# Minibinder mutations against a fatty acid kinase subunit A-like domain

The target was a fatty acid kinase subunit A-like middle domain-containing protein from the Terrabacteria group.

Target sequence: MLEFKYDTQLLIEGENLDEDAINDYFTNNFKGDCLLAVGDEELIKIHFHTNEPWEVMEYCSSLGEIYDIVIEDMDRQARGLHG

Starting minibinder: MPLDEELARELEEFAEEVLEKGSLSRETFYRFFSNFKKKVIDYELYFYLFLLYRRFKRGGSLSPEEFASKIKKIVYVFIYYYR

Predicted starting complex, target first:
């Protein structure tokens, strides 16, 4: 059993995106690991392991248009199942 | 993972070179990027490196310390943690 089961990835496209503020928000508001939020003022890619990916989606959608959304259950994958 | 450890070492050495020089010259970046394109890499890892390159090209405020920190975090997540 992995501590955080969902590999959560998405792009955020917008204007005046603040990479540092987004990283701080994740750190202060979401339980997870392996956070990578990298990009510029118009495009940021999110990589995050969490048990509540819906919380991540809600926050990110408030910042801009989200797309290329992938959520995979790593705990099932580790057991040889489709996740 | 035939190139993973070699890629990790190359990325970390590149980050240390940027930090030591206190700058990221165009020549240094293009030398690294040219070598990197010749290697087989994971698409997600490539995309994060592309975002850093894009930020550099757009003249964003990417200090040597920030660049090195982001490279090291990317290496940790993709090469050491996912192992």
């Amino acid at each position: 059993m992995l501590e955080f089961k969902y590999d959560t990835q998405l792009l955020i496209e917008g204007e005046n995106l603040d990479e540092d503020a987004i990283n701080d928000y994740f750190t202060n508001n979401f339980k997870g690991d392996c956070l990578l939020a990298v990009g510029d003022e118009e495009l940021i890619k999110i990589h995050f392991h969490t048990n509540e990916p819906w919380e991540v989606m809600e926050y990110c959608s408030s910042l801009g248009e989200i797309y290329d959304i992938v959520i995979e259950d790593m705990d099932r994958q580790a057991r040889g199942l489709h996740g | 993972m035939p190139l993973d450890e070699e890629l990790a070492r190359e990325l970390e050495e590149f980050a240390e070179e940027v930090l030591e020089k206190g700058s990221l010259s165009r020549e240094t970046f293009y030398r690294f990027f040219s070598n990197f394109k010749k290697k087989v890499i994971d698409y997600e890892l490539y995309f994060y490196l592309f975002l850093l390159y894009r930020r550099f090209k757009r003249g964003g405020s990417l200090s040597p310390e920030e660049f090195a920190s982001k490279i090291k975090k990317i290496v940790y997540v993709f090469i050491y943690y996912y192992r």

All structures and outcomes were computed, so statements about binding are predictions with no experimental measurement behind them.

## The binder's third helix and adjoining loop

The starting design served as the first template, the best design so far on which each mutant was built. The first mutant changed F to W at position 47 of the binder, where F47 had packed against target L11 and K45. The modelled interface was essentially unchanged, and the template was kept. W47 retained both contacts and reached target L43, suggesting room for a larger ring but little to gain from it.

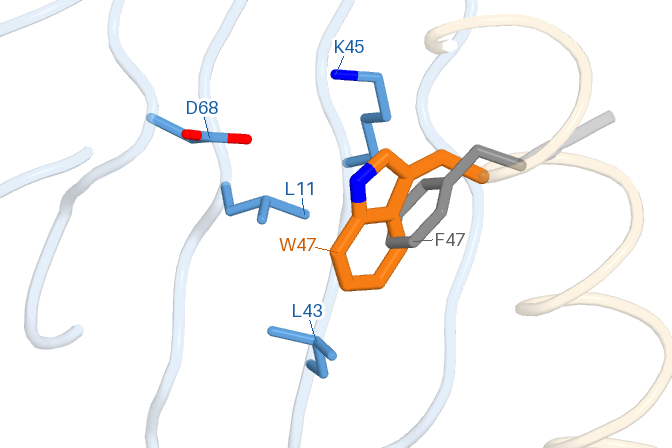
F to W at position 47 near target L11, L43, K45 and D68, with the old side chain gray, the new one orange and target residues blue. These views use one predicted model apiece and draw its polar contacts as dashes; only those that persist from model to model count as bonds in the text.

The same F47, lying against target L11 and K45, was next mutated from F to Y. Again the modelled interface held level and the template stayed. Y47 kept the same partners, and its hydroxyl apparently added nothing useful.

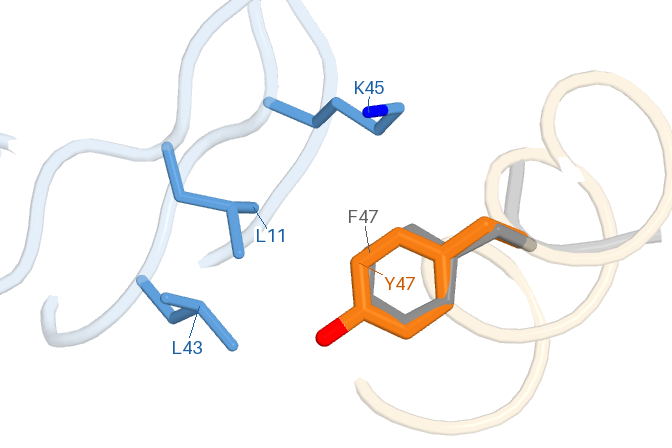
F to Y at position 47, with target L11, L43 and K45.

R to N at position 55 was combined with R to M at position 58. Binder R55 had formed a salt bridge with target E19, and R58 with target D40 and E42. The modelled interface deteriorated sharply, and no reliable binding arrangement emerged. Removing two positive charges from an acidic surface was the likely cause, though their shares could not be separated.

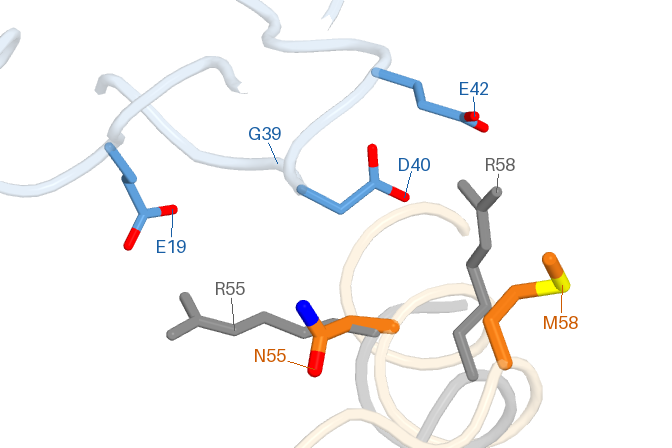
R to N at position 55 and R to M at position 58, with target E19, G39, D40 and E42.

A triple mutant carried F to M at position 47, Y to N at position 48 and R to V at position 54. F47 had contacted target L11 and K45. Y48 had packed on target L36, V38, K45 and H47, with hydrogen bonds to the backbone at L36 and H47, while R54 had paired with target D40 and E42 and rested on L43. A severe deterioration of the modelled interface followed, leaving the binder's placement uncertain. The combined loss of aromatic packing and charge pairing probably contributed.

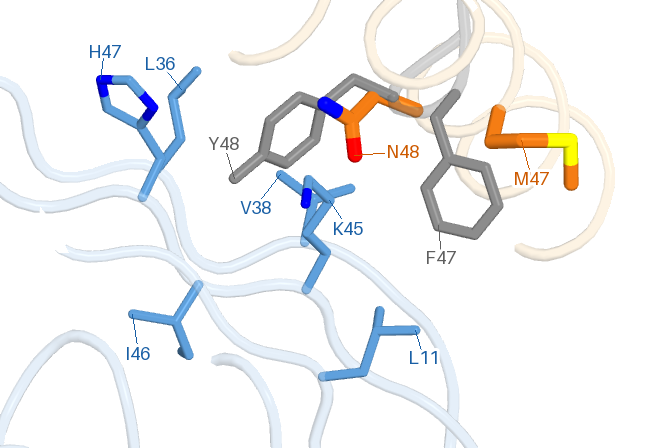
Y to N at position 48 and F to M at position 47, overlaid on the template's pose, with target L11, L36, V38, K45 and H47.

Y to F at position 48 removed only the hydroxyl from the ring that had packed on target L36, V38, K45 and H47 and hydrogen-bonded to the backbone. The modelled interface improved, and this mutant became the template. F48 lost the hydrogen bonds but kept the packing, while binder E44 now lay against target Q9 and near D7. The hydrogen bonds may not have repaid the cost of burying a polar group.

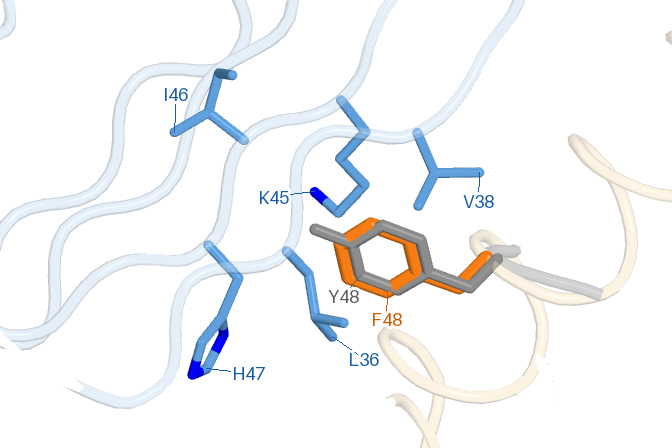
Y to F at position 48, with target L36, V38, K45, I46 and H47.

E to L at position 44 was paired with E to R at position 66, on the fourth helix. E44 had hydrogen-bonded to target Q9 and H47, packed on both and on K45, and sat near the like-charged D7. E66 had been close to target D20. The modelled interface deteriorated, so neither mutation was kept. R66 gained a salt bridge to D20, but L44 retained only packing on Q9, and the lost hydrogen bonds plausibly outweighed the new charge pair.

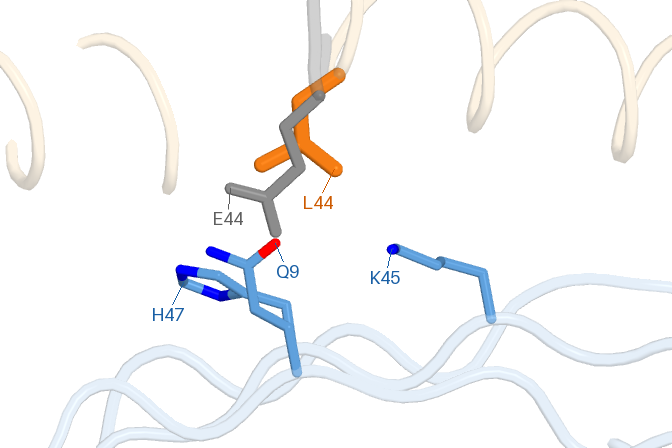
E to L at position 44, with target Q9, K45 and H47.

Another mutant combined R to N at position 54 with R to W at position 58. Both arginines had formed salt bridges with target D40 and E42, and R54 had also touched L43. The modelled interface deteriorated greatly, and the binder could not be placed with confidence. Neither replacement carried a charge, which probably left this acidic patch without a suitable partner.

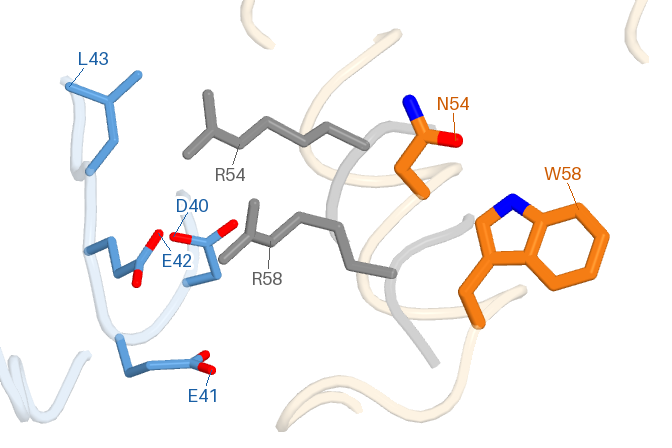
R to N at position 54 and R to W at position 58, overlaid on the template's pose, with target D40, E41, E42 and L43.

## Side chains facing the target's strands and acidic edge

F to N at position 48 replaced the ring that lay across target L36, V38, K45 and H47. This made the modelled interface deteriorate. N48 only grazed L36, V38 and K45, and binder R54 lost its salt bridge to target E42, although R55 gained one to target D20. A short polar side chain seemed unable to cover this largely nonpolar surface.

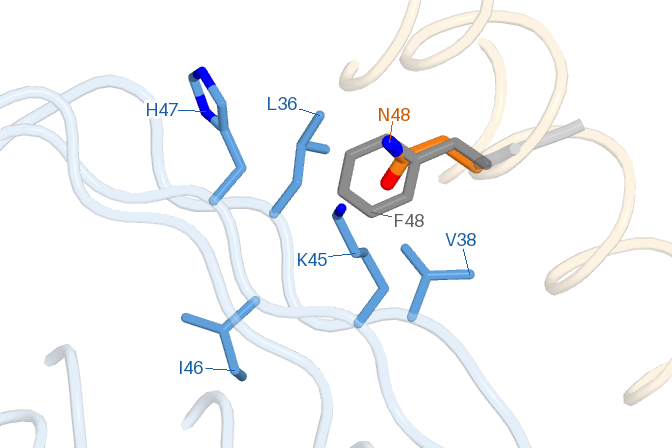
F to N at position 48, with target L36, V38, K45, I46 and H47.

E to K at position 44 reversed the charge of the residue that had hydrogen-bonded to target Q9 and H47, packed on K45 and sat near D7. The modelled interface deteriorated. Like leucine before it, K44 kept only packing on Q9, and a new hydrogen bond from binder Y82 to D7 did not compensate. Glutamate's hydrogen bonds evidently mattered more than any repulsion from D7.

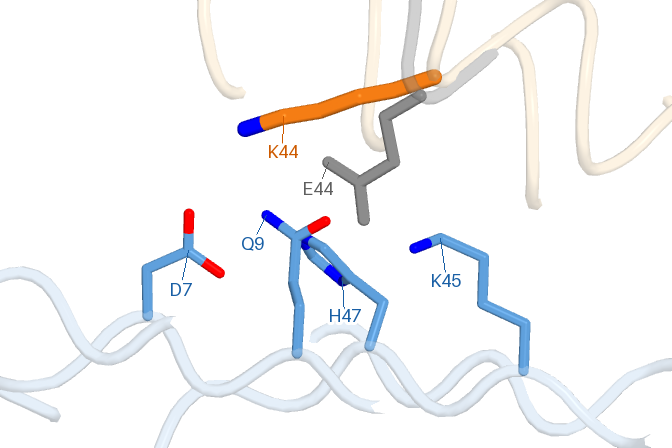
E to K at position 44, with target D7, Q9, K45 and H47.

F to Y at position 47 was then joined by R to F at position 54. F47 had packed on target L11 and K45, and R54 had contacted target D40, E42 and L43. The modelled interface deteriorated steeply, with no dependable pose. Because Y47 alone had been neutral on the earlier template, the loss of R54 and its salt bridges was the likelier cause.

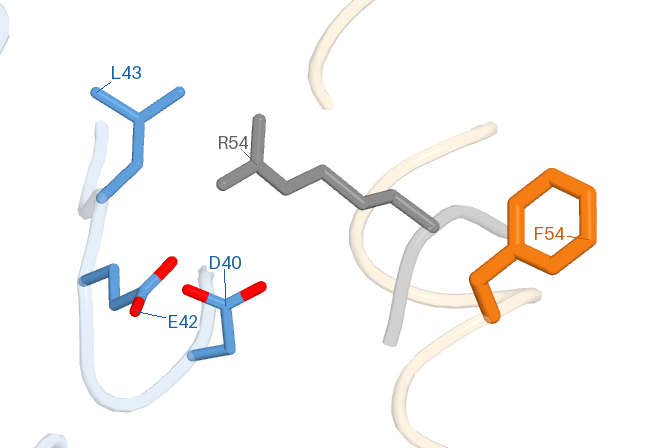
R to F at position 54, overlaid on the template's pose, with target D40, E42 and L43.

R to V at position 58 altered the loop residue that had bridged target D40 and E42. The result was a deterioration of the modelled interface. V58 made only marginal contact with D40, indicating that this position probably needed arginine's reach, its charge or both.

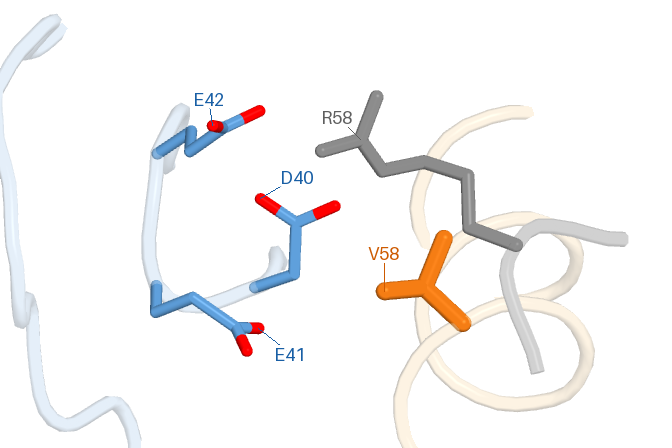
R to V at position 58, with target D40, E41 and E42.

L to M at position 52 changed a residue that had packed on target V38. The modelled interface showed no clear change, and the template was retained. M52 merely brushed V38, while binder L51 picked up target G39. Close packing from position 52 thus appeared to matter little.

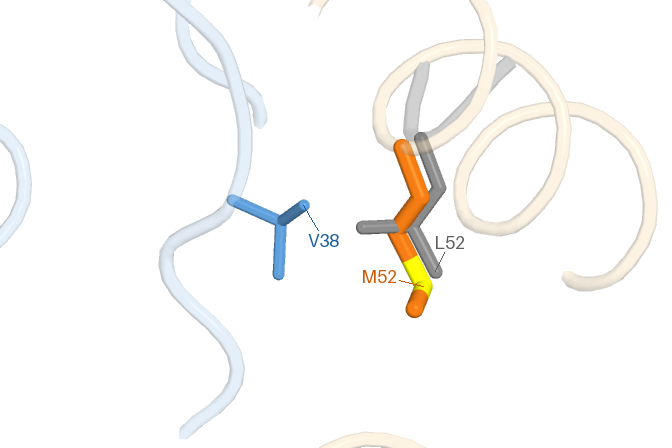
L to M at position 52, with target V38.

F to E at position 47 was made together with R to Q at position 83. F47 had rested on target L11 and K45, whereas the terminal R83 had no stable target contact. The modelled interface improved, and both mutations entered the template. E47 gave up L11 and came near the like-charged target D68, but formed a salt bridge with K45 while still packing on it. Q83 lightly touched target D7, H49, M74 and Q77. Elsewhere, binder F48 reached target I46 and R55 paired with target D20, while R54 lost E42. The K45 salt bridge was a plausible source of the gain, but neither mutation was tested alone.

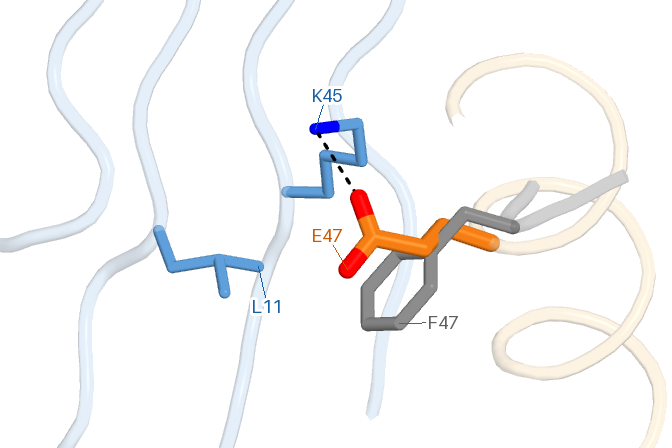
F to E at position 47, with target L11 and K45.

## The middle of the third helix and its surroundings

L to F at position 51 enlarged a side chain that had sat among target V38, L43 and K45. The modelled interface deteriorated markedly. F51 touched only L43, and binder E44 lost its contacts with target K45 and H47. The ring was probably too bulky for the site and displaced the helix.

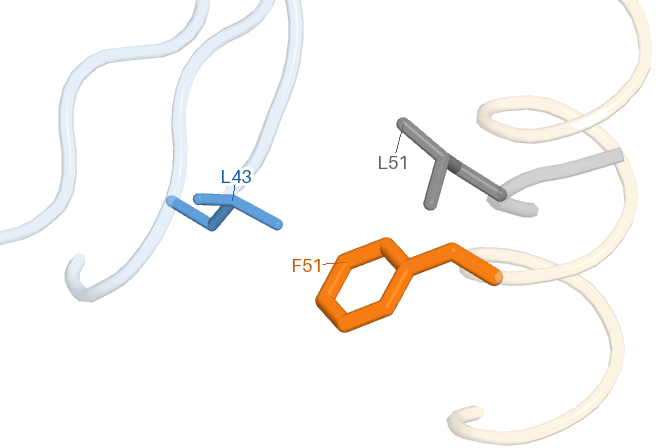
L to F at position 51, with the template overlaid on the mutant's pose and target L43 shown.

F to M at position 48 was combined with L to E at position 51. F48 had covered target L36, V38, K45, I46 and H47, and L51 had packed on V38, L43 and K45. The modelled interface deteriorated drastically, and no trustworthy complex was predicted. Losing the ring while putting a charge against nonpolar side chains probably disrupted the central packing.

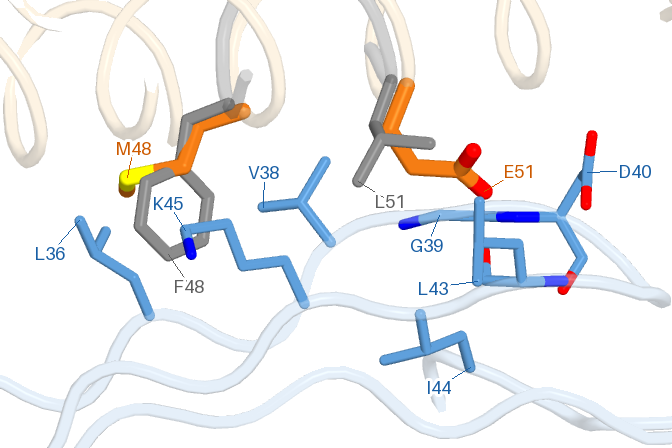
F to M at position 48 and L to E at position 51, overlaid on the template's pose, with target L36, V38, L43 and K45.

The next mutant had L to M at position 52, R to N at position 58 and Y to S at position 76. L52 had packed on target V38, R58 had bridged target D40 and E42, and Y76 had grazed target C34. The modelled interface deteriorated by a wide margin. M52 scarcely reached V38, N58 offered only a hydrogen bond to D40, and S76 made no lasting contact. Binder F48 also lost target I46, and R55 lost its salt bridge to target D20. Given the earlier single mutants, removing R58 probably contributed, although a role for S76 could not be excluded.

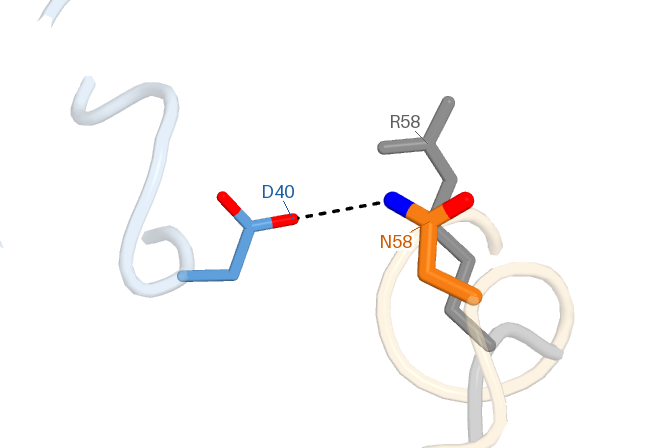
R to N at position 58, with the template overlaid on the mutant's pose and target D40 shown.

F to A at position 48, R to N at position 54 and Q to F at position 83 were introduced together. F48 had spanned target L36, V38 and K45 through H47, R54 had contacted target D40 and L43, and Q83 had skimmed target D7, H49, M74 and Q77. The modelled interface deteriorated heavily, and the binder's position became uncertain. The missing ring and salt bridge were the likely reasons, while the effect of F83 was unresolved.

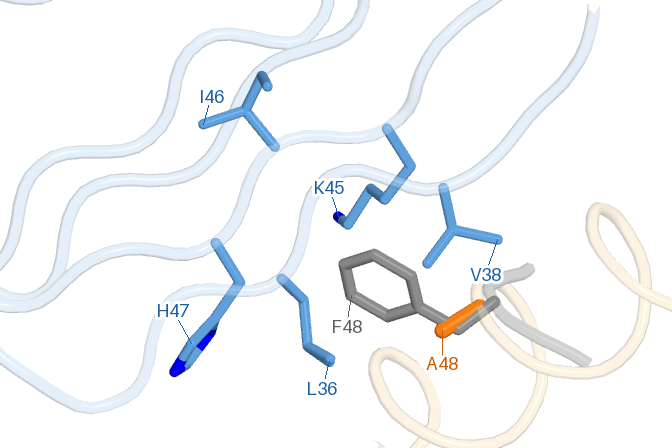
F to A at position 48, with target L36, V38, K45, I46 and H47.

E to R at position 44 accompanied R to Y at position 58. E44 had engaged target Q9, K45 and H47, and R58 had paired with target D40 and E42. A large deterioration of the modelled interface resulted, without a credible pose. Replacing either residue alone had already been unfavorable, so both losses probably counted.

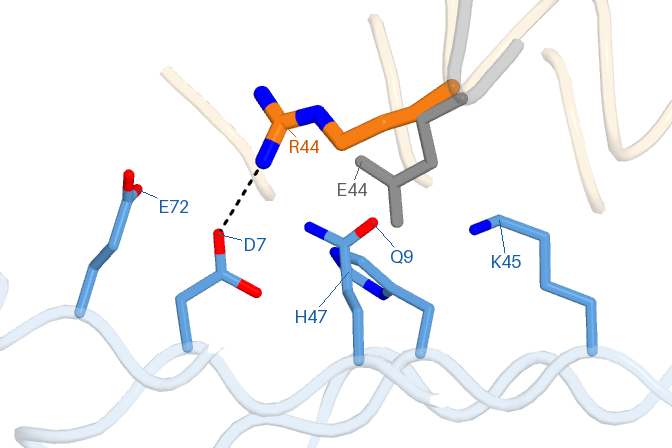
E to R at position 44, with target D7, Q9, K45, H47 and E72.

A further mutant carried A to G at position 15, Y to K at position 43 and V to A at position 75. None of these binder residues had made persistent contact with the target. The modelled interface improved, and all three mutations were kept. K43 just reached target D68, while G15 and A75 remained out of contact. Attraction to D68 may have helped, but the contacts did not explain the gain.

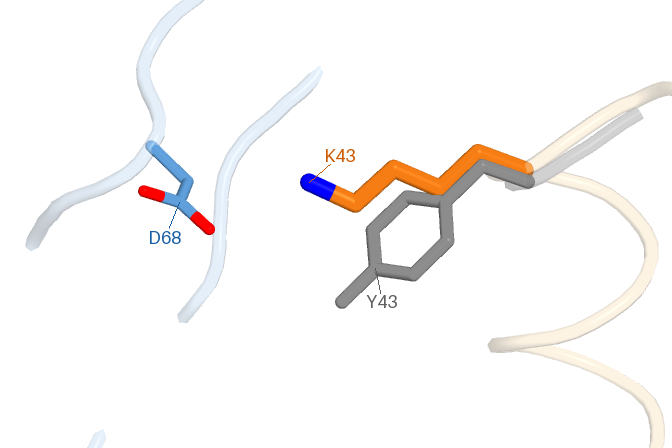
Y to K at position 43, with target D68.

## What the predictions favored

That last mutant was the best design overall, with a confidently predicted interface that had improved greatly over the start. It carried G15, K43, E47, F48, A75 and Q83.

Final minibinder: MPLDEELARELEEFGEEVLEKGSLSRETFYRFFSNFKKKVIDKELYEFLFLLYRRFKRGGSLSPEEFASKIKKIAYVFIYYYQ

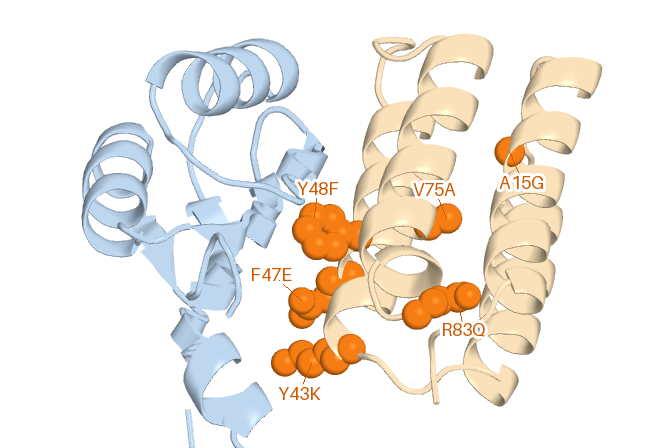
The final complex, with the target pale blue, the binder pale orange and side chains that differ from the start shown as orange spheres.

The predictions favored a nonpolar center on the third helix: phenylalanine at binder position 48 over target L36, V38 and H47, and leucine at position 51 against V38, L43 and K45. At one end, they favored binder E44 for its hydrogen bonds to target Q9 and H47. Position 47 accepted other aromatics, and its glutamate, paired with target K45, came with an improvement shared with Q83. Position 52 tolerated methionine.

At the other end, the predictions favored arginines at binder positions 54, 55 and 58, facing target E19, D20, D40 and E42, although only R58 was tested alone. The fourth helix added a salt bridge from K70 to target E19 and contacts from K73, I74, V77, F78 and Y81 around target C34, L36 and H49, but these binder positions were never varied.

The changes to avoid, on these predictions, were a small or polar residue at position 48, a bulky ring at position 51, a nonpolar or positive residue at position 44, and the loss of positive charge opposite the target's acidic edge.